The target was a segment of human RING finger and SPRY domain-containing protein 1 (RSPRY1): LFLKEGRQLTYEKVNLSSIRAMLNSNDVSEYLKISPHGLEARCDASSFESVRCTFCVDAGVWYYEVTVVTSGVMQIGWATRDSKFLNHEGYGIGDDEYSCAYDGCRQLIWYNARSKPHIHPCWKEGDTVGFLLDLNEKQMIFFLNGNQLPPEKQVFSSTVSGFFAAASFMSYQQCEFNFGAKPF

The starting binder was an antibody Fv: VH: QVQLQESGPGLVKPSQTLSLTCSFSGFSLSTEGVGVGWIRQPSGKGLEWLAHIDWDDQKYYNPSLKSRLTISKDTSKNQVSLKITSVTAADTAVYFCARSPYYGYYFDSWGQGTLVTVSS VL: DIQMTQSTSSLSASVGDRVTITCRASQSIYSYLSWYQQKPGKAVKLLIYYASTLQSGVPSRFSGSGSGTDYTLTISSLQQEDFATYFCQQGYDDPWTFGQGTKLEIK

Backbone model:
Amino acid sequence: LFLKEGRQLTYEKVNLSSIRAMLNSNDVSEYLKISPHGLEARCDASSFESVRCTFCVDAGVWYYEVTVVTSGVMQIGWATRDSKFLNHEGYGIGDDEYSCAYDGCRQLIWYNARSKPHIHPCWKEGDTVGFLLDLNEKQMIFFLNGNQLPPEKQVFSSTVSGFFAAASFMSYQQCEFNFGAKPF
Amino acid sequence: QVQLQESGPGLVKPSQTLSLTCSFSGFSLSTEGVGVGWIRQPSGKGLEWLAHIDWDDQKYYNPSLKSRLTISKDTSKNQVSLKITSVTAADTAVYFCARSPYYGYYFDSWGQGTLVTVSS
Amino acid sequence: DIQMTQSTSSLSASVGDRVTITCRASQSIYSYLSWYQQKPGKAVKLLIYYASTLQSGVPSRFSGSGSGTDYTLTISSLQQEDFATYFCQQGYDDPWTFGQGTKLEIK
Repeated sequence: LFLKEGRQLTYEKVNLSSIRAMLNSNDVSEYLKISPHGLEARCDASSFESVRCTFCVDAGVWYYEVTVVTSGVMQIGWATRDSKFLNHEGYGIGDDEYSCAYDGCRQLIWYNARSKPHIHPCWKEGDTVGFLLDLNEKQMIFFLNGNQLPPEKQVFSSTVSGFFAAASFMSYQQCEFNFGAKPF
Repeated sequence: QVQLQESGPGLVKPSQTLSLTCSFSGFSLSTEGVGVGWIRQPSGKGLEWLAHIDWDDQKYYNPSLKSRLTISKDTSKNQVSLKITSVTAADTAVYFCARSPYYGYYFDSWGQGTLVTVSS
Repeated sequence: DIQMTQSTSSLSASVGDRVTITCRASQSIYSYLSWYQQKPGKAVKLLIYYASTLQSGVPSRFSGSGSGTDYTLTISSLQQEDFATYFCQQGYDDPWTFGQGTKLEIK
């Protein structure tokens, strides 16, 4: 949960002791490998594999980060429950009207299977990618190593439910999630 | 070099369907992220984006033209076609096709344009 | 739809002048802005994309700047071949839209 003070963002950790903030092994496409601690995912299949996290948010301002482990094609962002994993058809997060994703390999923002370029450089191993969801202002903001892109708003015109952190992985791609257990 | 050329009927009667073809060379519409769009310009006026088709066959239309538009491609012939139904005098313009590179929102190569006049 | 407004429809200038052409969007377009040059009887030519990135083969006297809703094309030392009509275009949101153009004339 993000709390805004003056011109500086601060955050407050939510106590999720009854619901662990991690990738959801029960809400994942068929061939995606998820680490035992639930914070790392890797695709070893030829299909475009997807996952949502365990935590659904419908109010407030929320933020998570991802560390790029491999610099290939991944689509990482936010999806509602209505977003479908069509992994054998090459459709992932950002490829329907219920999800929006950042692609740091191809330098694209994905929504409704349409892409537009962004100005960040291609991500590299070790980079930190940030994902802000502002449900008060109805916007999503993506960061690469702290550098912000323009807000994305189009996904809110189609959505009536809460959002999960979500990601899709091309073959051999891997990243590690930080939902707030580590300092940002 | 990248080249695009429009072809069309020149003169079309009101209520008929206008058919345009963009023939191009120097690139393939099978290349990831590449697209071809149609833009028109009435005499002495500004440019109006009409439609766009991407390498993966995704199609985009200017909503103000209310489903009068159909865009299609033939990747093997390096052609893109646009049809405009139920034309009126307001559709009189020079019609351009243009390439959008790698997922681009901009058009880096344009055809010379072809004039279409809608007149009874 | 995002309206693109070029407040000046026509400018007169001399060879060697510094010329600025402005473009305003009806809402923020976050630098998804391109500039085009059009001469009679010739294909439209892309000059600038992403507000400030110069297209390959375009002379360095052309530059672009701006952010948010306000964008500018600058020609630092006008040449004879630069007399043309200039259009801005936003690519942030559908439908992609153009300004109405600014005609740059001798004298």

The site considered here comprised a target strand, R114 to P117, the flanking loop residues N112 and I119, a second stretch from Q148 to Q154, and R7. Residues are numbered sequentially along each chain, not by an antibody scheme, and binder residues are labelled heavy or light. All structures and effects on binding were computed rather than measured. The starting Fv could not be placed reliably on the target.

## Variant 1

Heavy Y103W, light S28N and light Y50W left predicted binding as poor as before. Neither sequence had a dependable pose from which to read contacts.

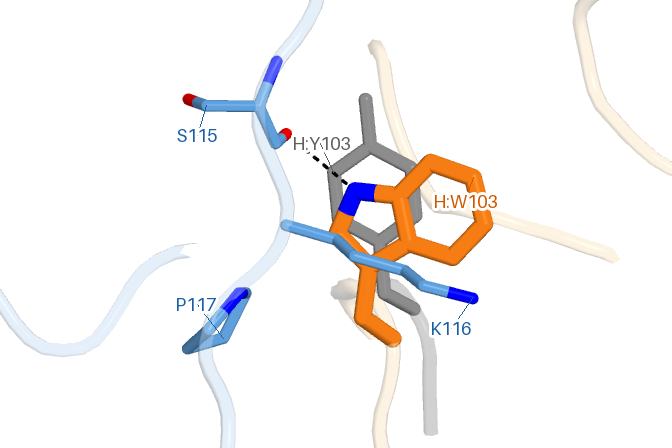
Heavy Y103W near target S115, K116 and P117, with the superposed old side chain in gray, the new one in orange and target residues in blue. Here and below, any dashes link polar atoms that lie close in one sampled model; the discussion ignores those that don't recur across predictions.

## Variant 2

Pairing heavy H52Y with light S31T made no difference to predicted affinity. Placement remained uncertain, and the parent sequence was kept.

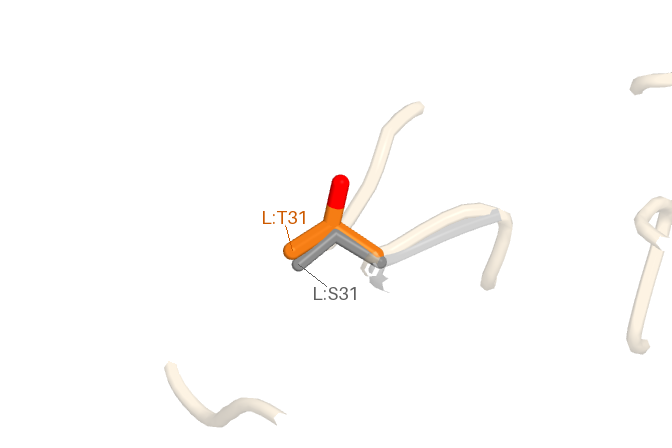
Light S31T, with no target residue near enough to be drawn.

## Variant 3

Heavy Y60D was neither favored nor disfavored by the calculation. Exchanging this CDR-H2 ring for an acid left the complex ill defined.

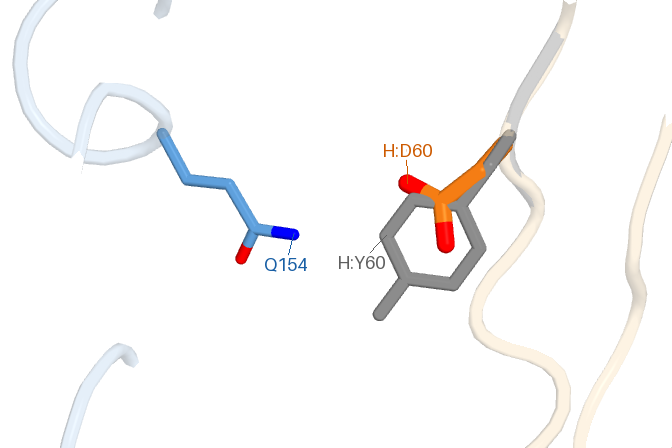
Heavy Y60D beside target Q154.

## Variant 4

Heavy Y103W alone left predicted binding unchanged. A larger ring in CDR-H3 was not sufficient to settle the pose, and the starting Fv remained the parent sequence.

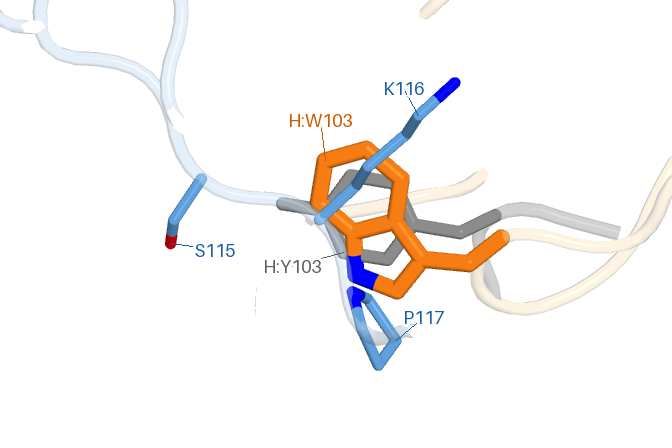
Heavy Y103W with target S115, K116 and P117.

## Variant 5

With light Y50W and L54R, predicted affinity stayed equally poor. These CDR-L2 substitutions produced no credible interface and were dropped.

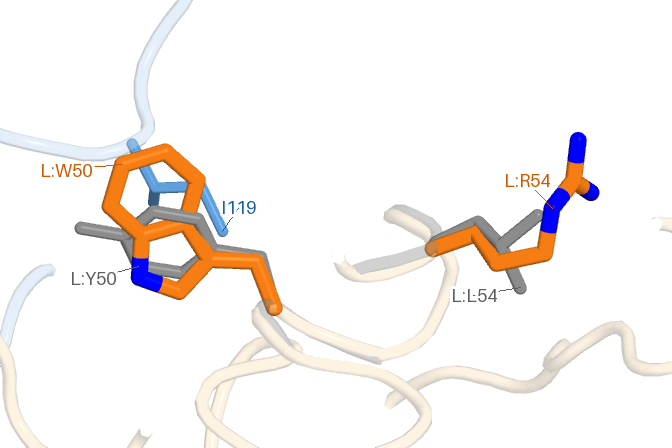
Light Y50W and L54R with target I119.

## Variant 6

Heavy Q58Y, heavy Y103W and light S34N gave a predicted gain and were carried forward. The pose was still too uncertain for contacts to explain it. Since the tryptophan alone had changed nothing, at least one of its companions probably contributed.

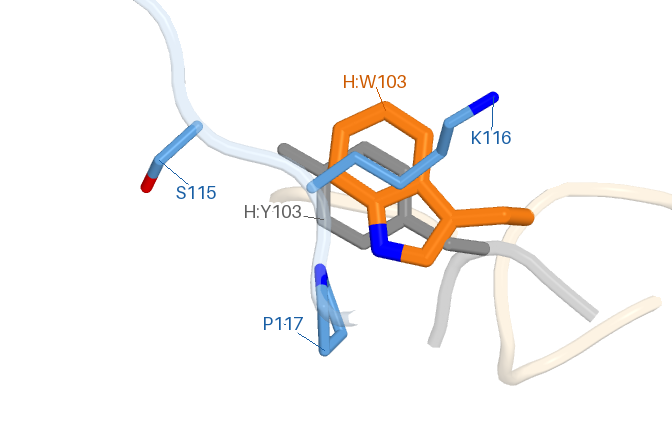
Heavy Y103W alongside target S115, K116 and P117.

## Variant 7

Predicted binding with heavy Y58H, light Y30T and light Y32M was weaker than with the new parent sequence. Removing three tyrosines may have cost packing surface, although no reliable pose supported that inference.

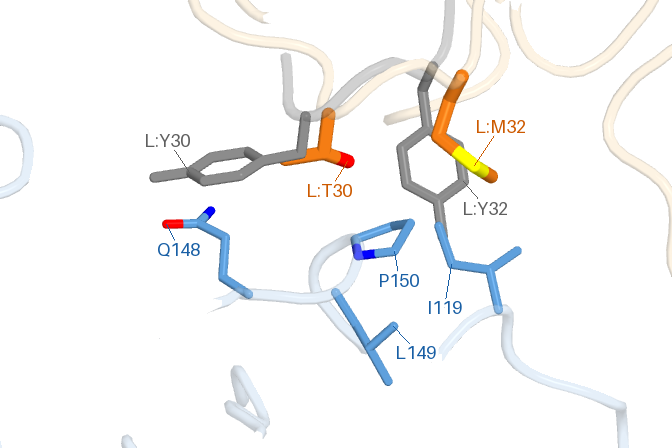
Light Y32M and Y30T with target I119, Q148, L149 and P150.

## Variant 8

Heavy D56Q and Y58Q, together with light Y30L and D93M, were disfavored by the calculation. Two acids were removed, along with two of the tyrosines replaced in variant 7, but the uncertain placement left the cause open.

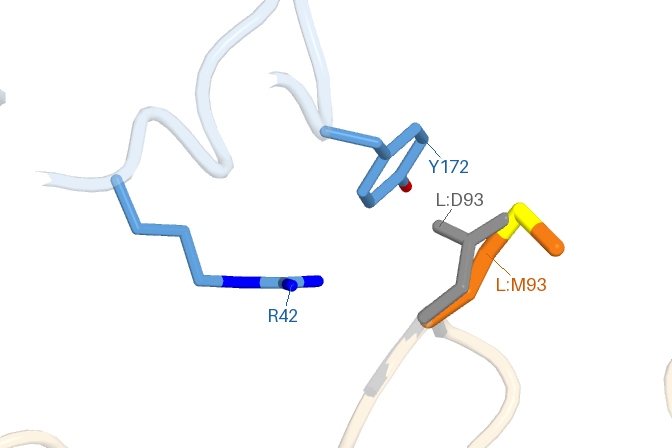
Light D93M near target R42 and Y172.

## Variant 9

On introducing heavy D56E, light Y32W and light N34S, predicted affinity fell. Contacts again could not be assigned. Reverting light N34 may have undone part of the earlier gain, though either enlarged side chain could equally have been responsible.

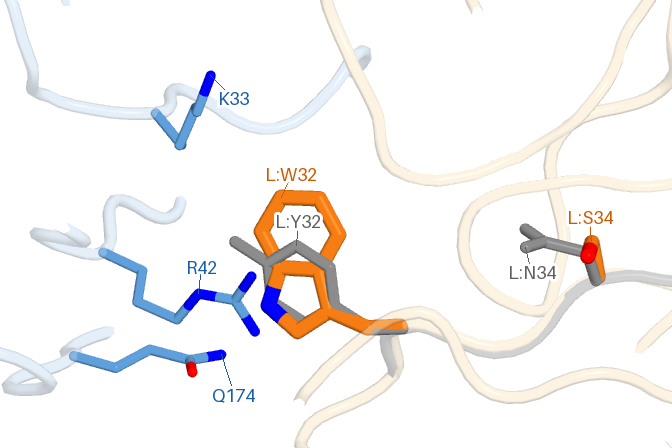
Light Y32W and N34S with target K33, R42 and Q174.

## Variant 10

Heavy G35Y and S100D, combined with light Y50S and G91S, produced a large predicted gain and entered the parent sequence. A defined pose emerged, yet none of the four new residues consistently touched the target. Their effect was presumably indirect, perhaps because replacing two glycines restricted the loops.

Residues already present formed the interface. Heavy W55, D56 and Y58 gathered around target R114, while heavy W103 lay along target S115 to P117. Light Y92, D93 and D94 engaged the target stretch from Q148 to K153.

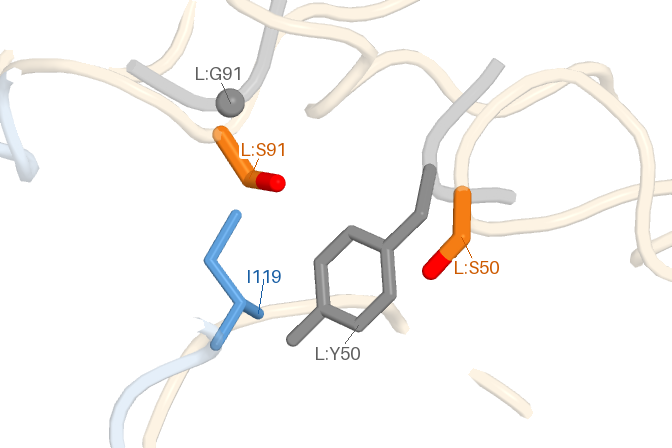
Light Y50S and G91S with target I119.

## Variant 11

Heavy W55D and Y58W with light Y92S, D93W and D94Q made predicted binding much weaker, and the defined pose disappeared. In the parent sequence, heavy W55 had rested against target R114, and heavy Y58 had contacted target Y111, R114 and Q154 while hydrogen bonding to N112. Light Y92 had covered target L149 to P151 and hydrogen bonded to Q148 and the L149 backbone. Light D93 and D94 had both formed salt bridges with target K153.

Serine lacks the reach of tyrosine, and neutral residues cannot balance a lysine's charge. Both were plausible causes, but no substitution was tested alone.

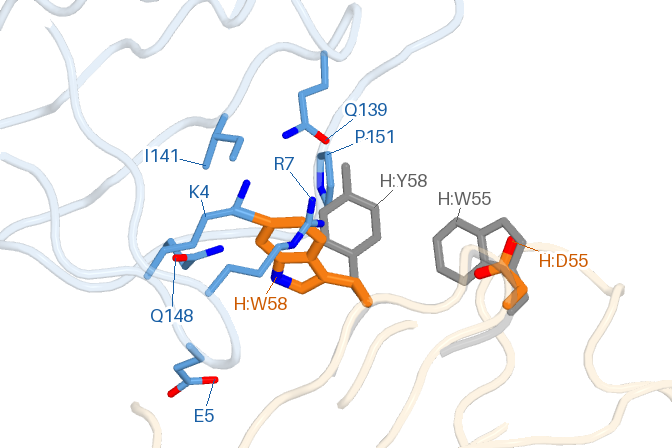
Heavy Y58W and W55D amid target residues including K4, E5, R7 and Q148.

## Variant 12

Heavy W103L and Y105D with light Q27Y, Y32V and D93M caused a large predicted loss, leaving no trustworthy pose. Heavy W103 had hydrogen bonded to the target S115 backbone and lain against K116 and P117, which heavy Y105 only grazed. Light Y32 had spanned target I119 and P150, and light D93 had met target P151 and K153, whereas light Q27 had no persistent contact. The loss may have reflected smaller packing surfaces, the missing salt bridge, or leucine's lack of a side-chain hydrogen-bond donor.

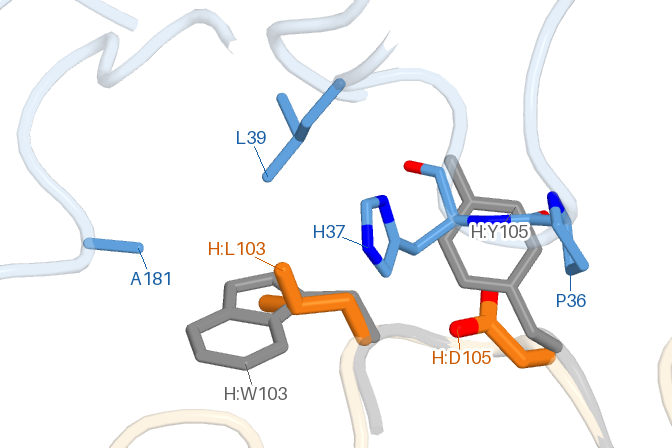
Heavy W103L and Y105D with target P36, H37, L39 and A181.

## Variant 13

With heavy K59T and D100T and light Y30H, S50Y and W96Y, predicted affinity rose, and this became the parent sequence. The restored light Y50 reached target I119, which serine had not, and light H30 kept the former tyrosine's packing against target Q148. The other three positions made no regular contact before or after, while heavy D56 ceased to pack against target R114. An aromatic ring suits a nonpolar isoleucine, making light Y50 a plausible but unproven source of the gain.

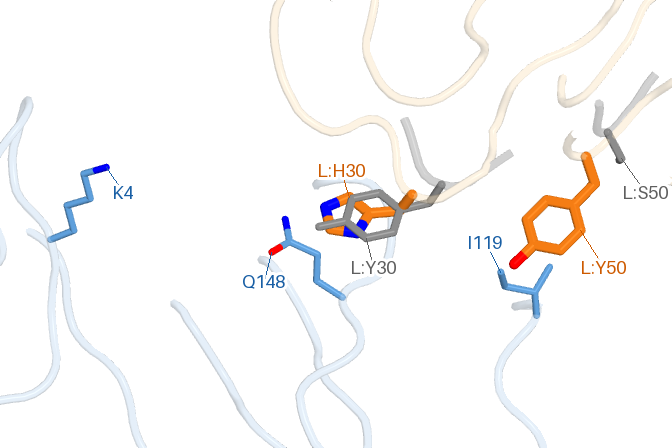
Light Y30H and S50Y with target K4, I119 and Q148.

## Variant 14

Heavy Y102H, light H30Y and light Y50W were strongly disfavored by the calculation. Heavy Y102 had rested on target P117, a contact the histidine did not maintain. Light W50 still met target I119, however, and light Y30 added a hydrogen bond to target Q148. Heavy D56 also gained packing with target R114, as did heavy Y58 with target Y111 and Q154.

Aromatic rings stack well on proline, so losing that pairing may have mattered, but the contacts did not fully explain so large a loss.

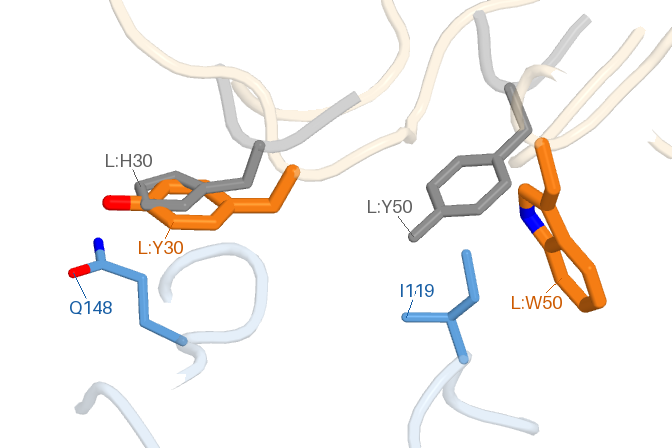
Light H30Y and Y50W with target I119 and Q148.

## Variant 15

Heavy T100S and light T53R strengthened predicted binding, and both were retained. The longer light R53 brushed target I119, where threonine had made no lasting contact, and heavy D56 again packed against target R114. Heavy position 100 had no steady contact in either form. A subtle loop adjustment was possible, but neither substitution could be credited individually.

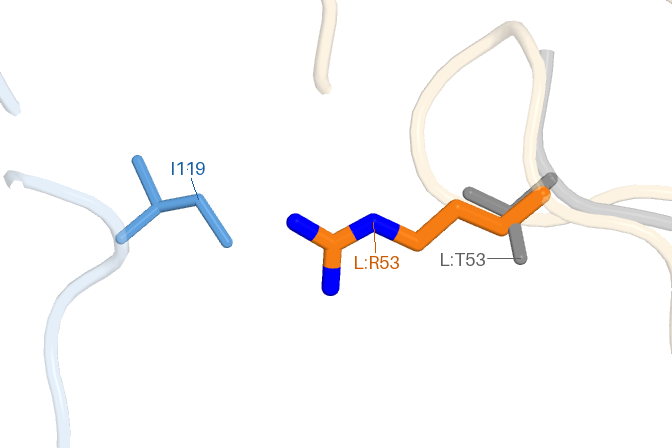
Light T53R beside target I119.

## Variant 16

Heavy Y60Q lowered predicted affinity and was not kept. The tyrosine had hydrogen bonded to target Q154, whereas glutamine made no stable contact. Heavy D56 also lost its packing with target R114, and heavy W103 its hydrogen bond to the target S115 backbone. The rigid ring probably held its hydroxyl in place and helped seat the heavy chain. Aspartate here had been neutral in variant 3, presumably because there was then no settled interface to disrupt.

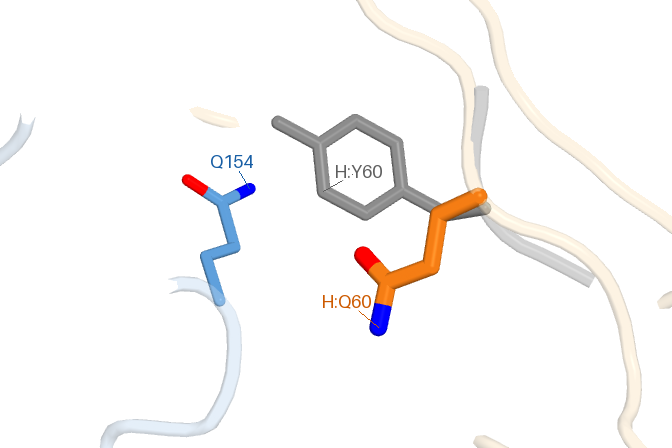
Heavy Y60Q beside target Q154.

## The resulting design

Variant 15 was the best design overall: VH: QVQLQESGPGLVKPSQTLSLTCSFSGFSLSTEGVYVGWIRQPSGKGLEWLAHIDWDDYTYYNPSLKSRLTISKDTSKNQVSLKITSVTAADTAVYFCARSPYWGYYFDSWGQGTLVTVSS VL: DIQMTQSTSSLSASVGDRVTITCRASQSIHSYLNWYQQKPGKAVKLLIYYASRLQSGVPSRFSGSGSGTDYTLTISSLQQEDFATYFCQQSYDDPYTFGQGTKLEIK

It carried heavy G35Y, Q58Y, K59T and Y103W, and light Y30H, S34N, T53R, G91S and W96Y. Heavy S100 and light Y50 had returned to their original identities. Predicted binding was much stronger than at the start, although confidence in the modelled interface was only moderate.

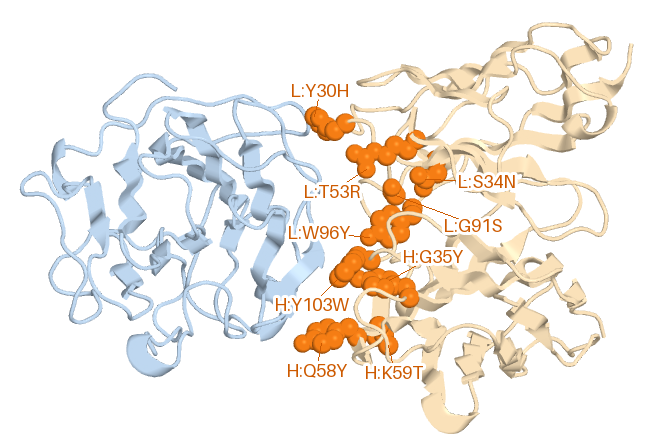
The final complex, with the target in pale blue, the binder in pale orange and side chains differing from the start as orange spheres.

Overall, the predictions favored aromatic side chains over the target's prolines and isoleucine, with acids facing its basic residues. Heavy Y102 and W103 covered target P117, with the tryptophan also bonding to the strand backbone. Light Y32 and Y50 met target I119, light H30 lay against target Q148, and light Y92 combined hydrogen bonding with packing along target Q148 to P151. Heavy Y58 and Y60 supplied hydrogen bonds to target N112 and Q154, respectively. Heavy D56 paired with target R114, and light D93 and D94 with target K153.

The calculations also favored keeping heavy Y35 and light S91, which accompanied the first defined pose despite making no steady contact. They disfavored variants that shrank the central aromatic residues or neutralized the acids, and additional contacts did not guarantee a predicted gain. Among these losses, only that of heavy Y60 was isolated, so the other preferences remained inferences from combined substitutions.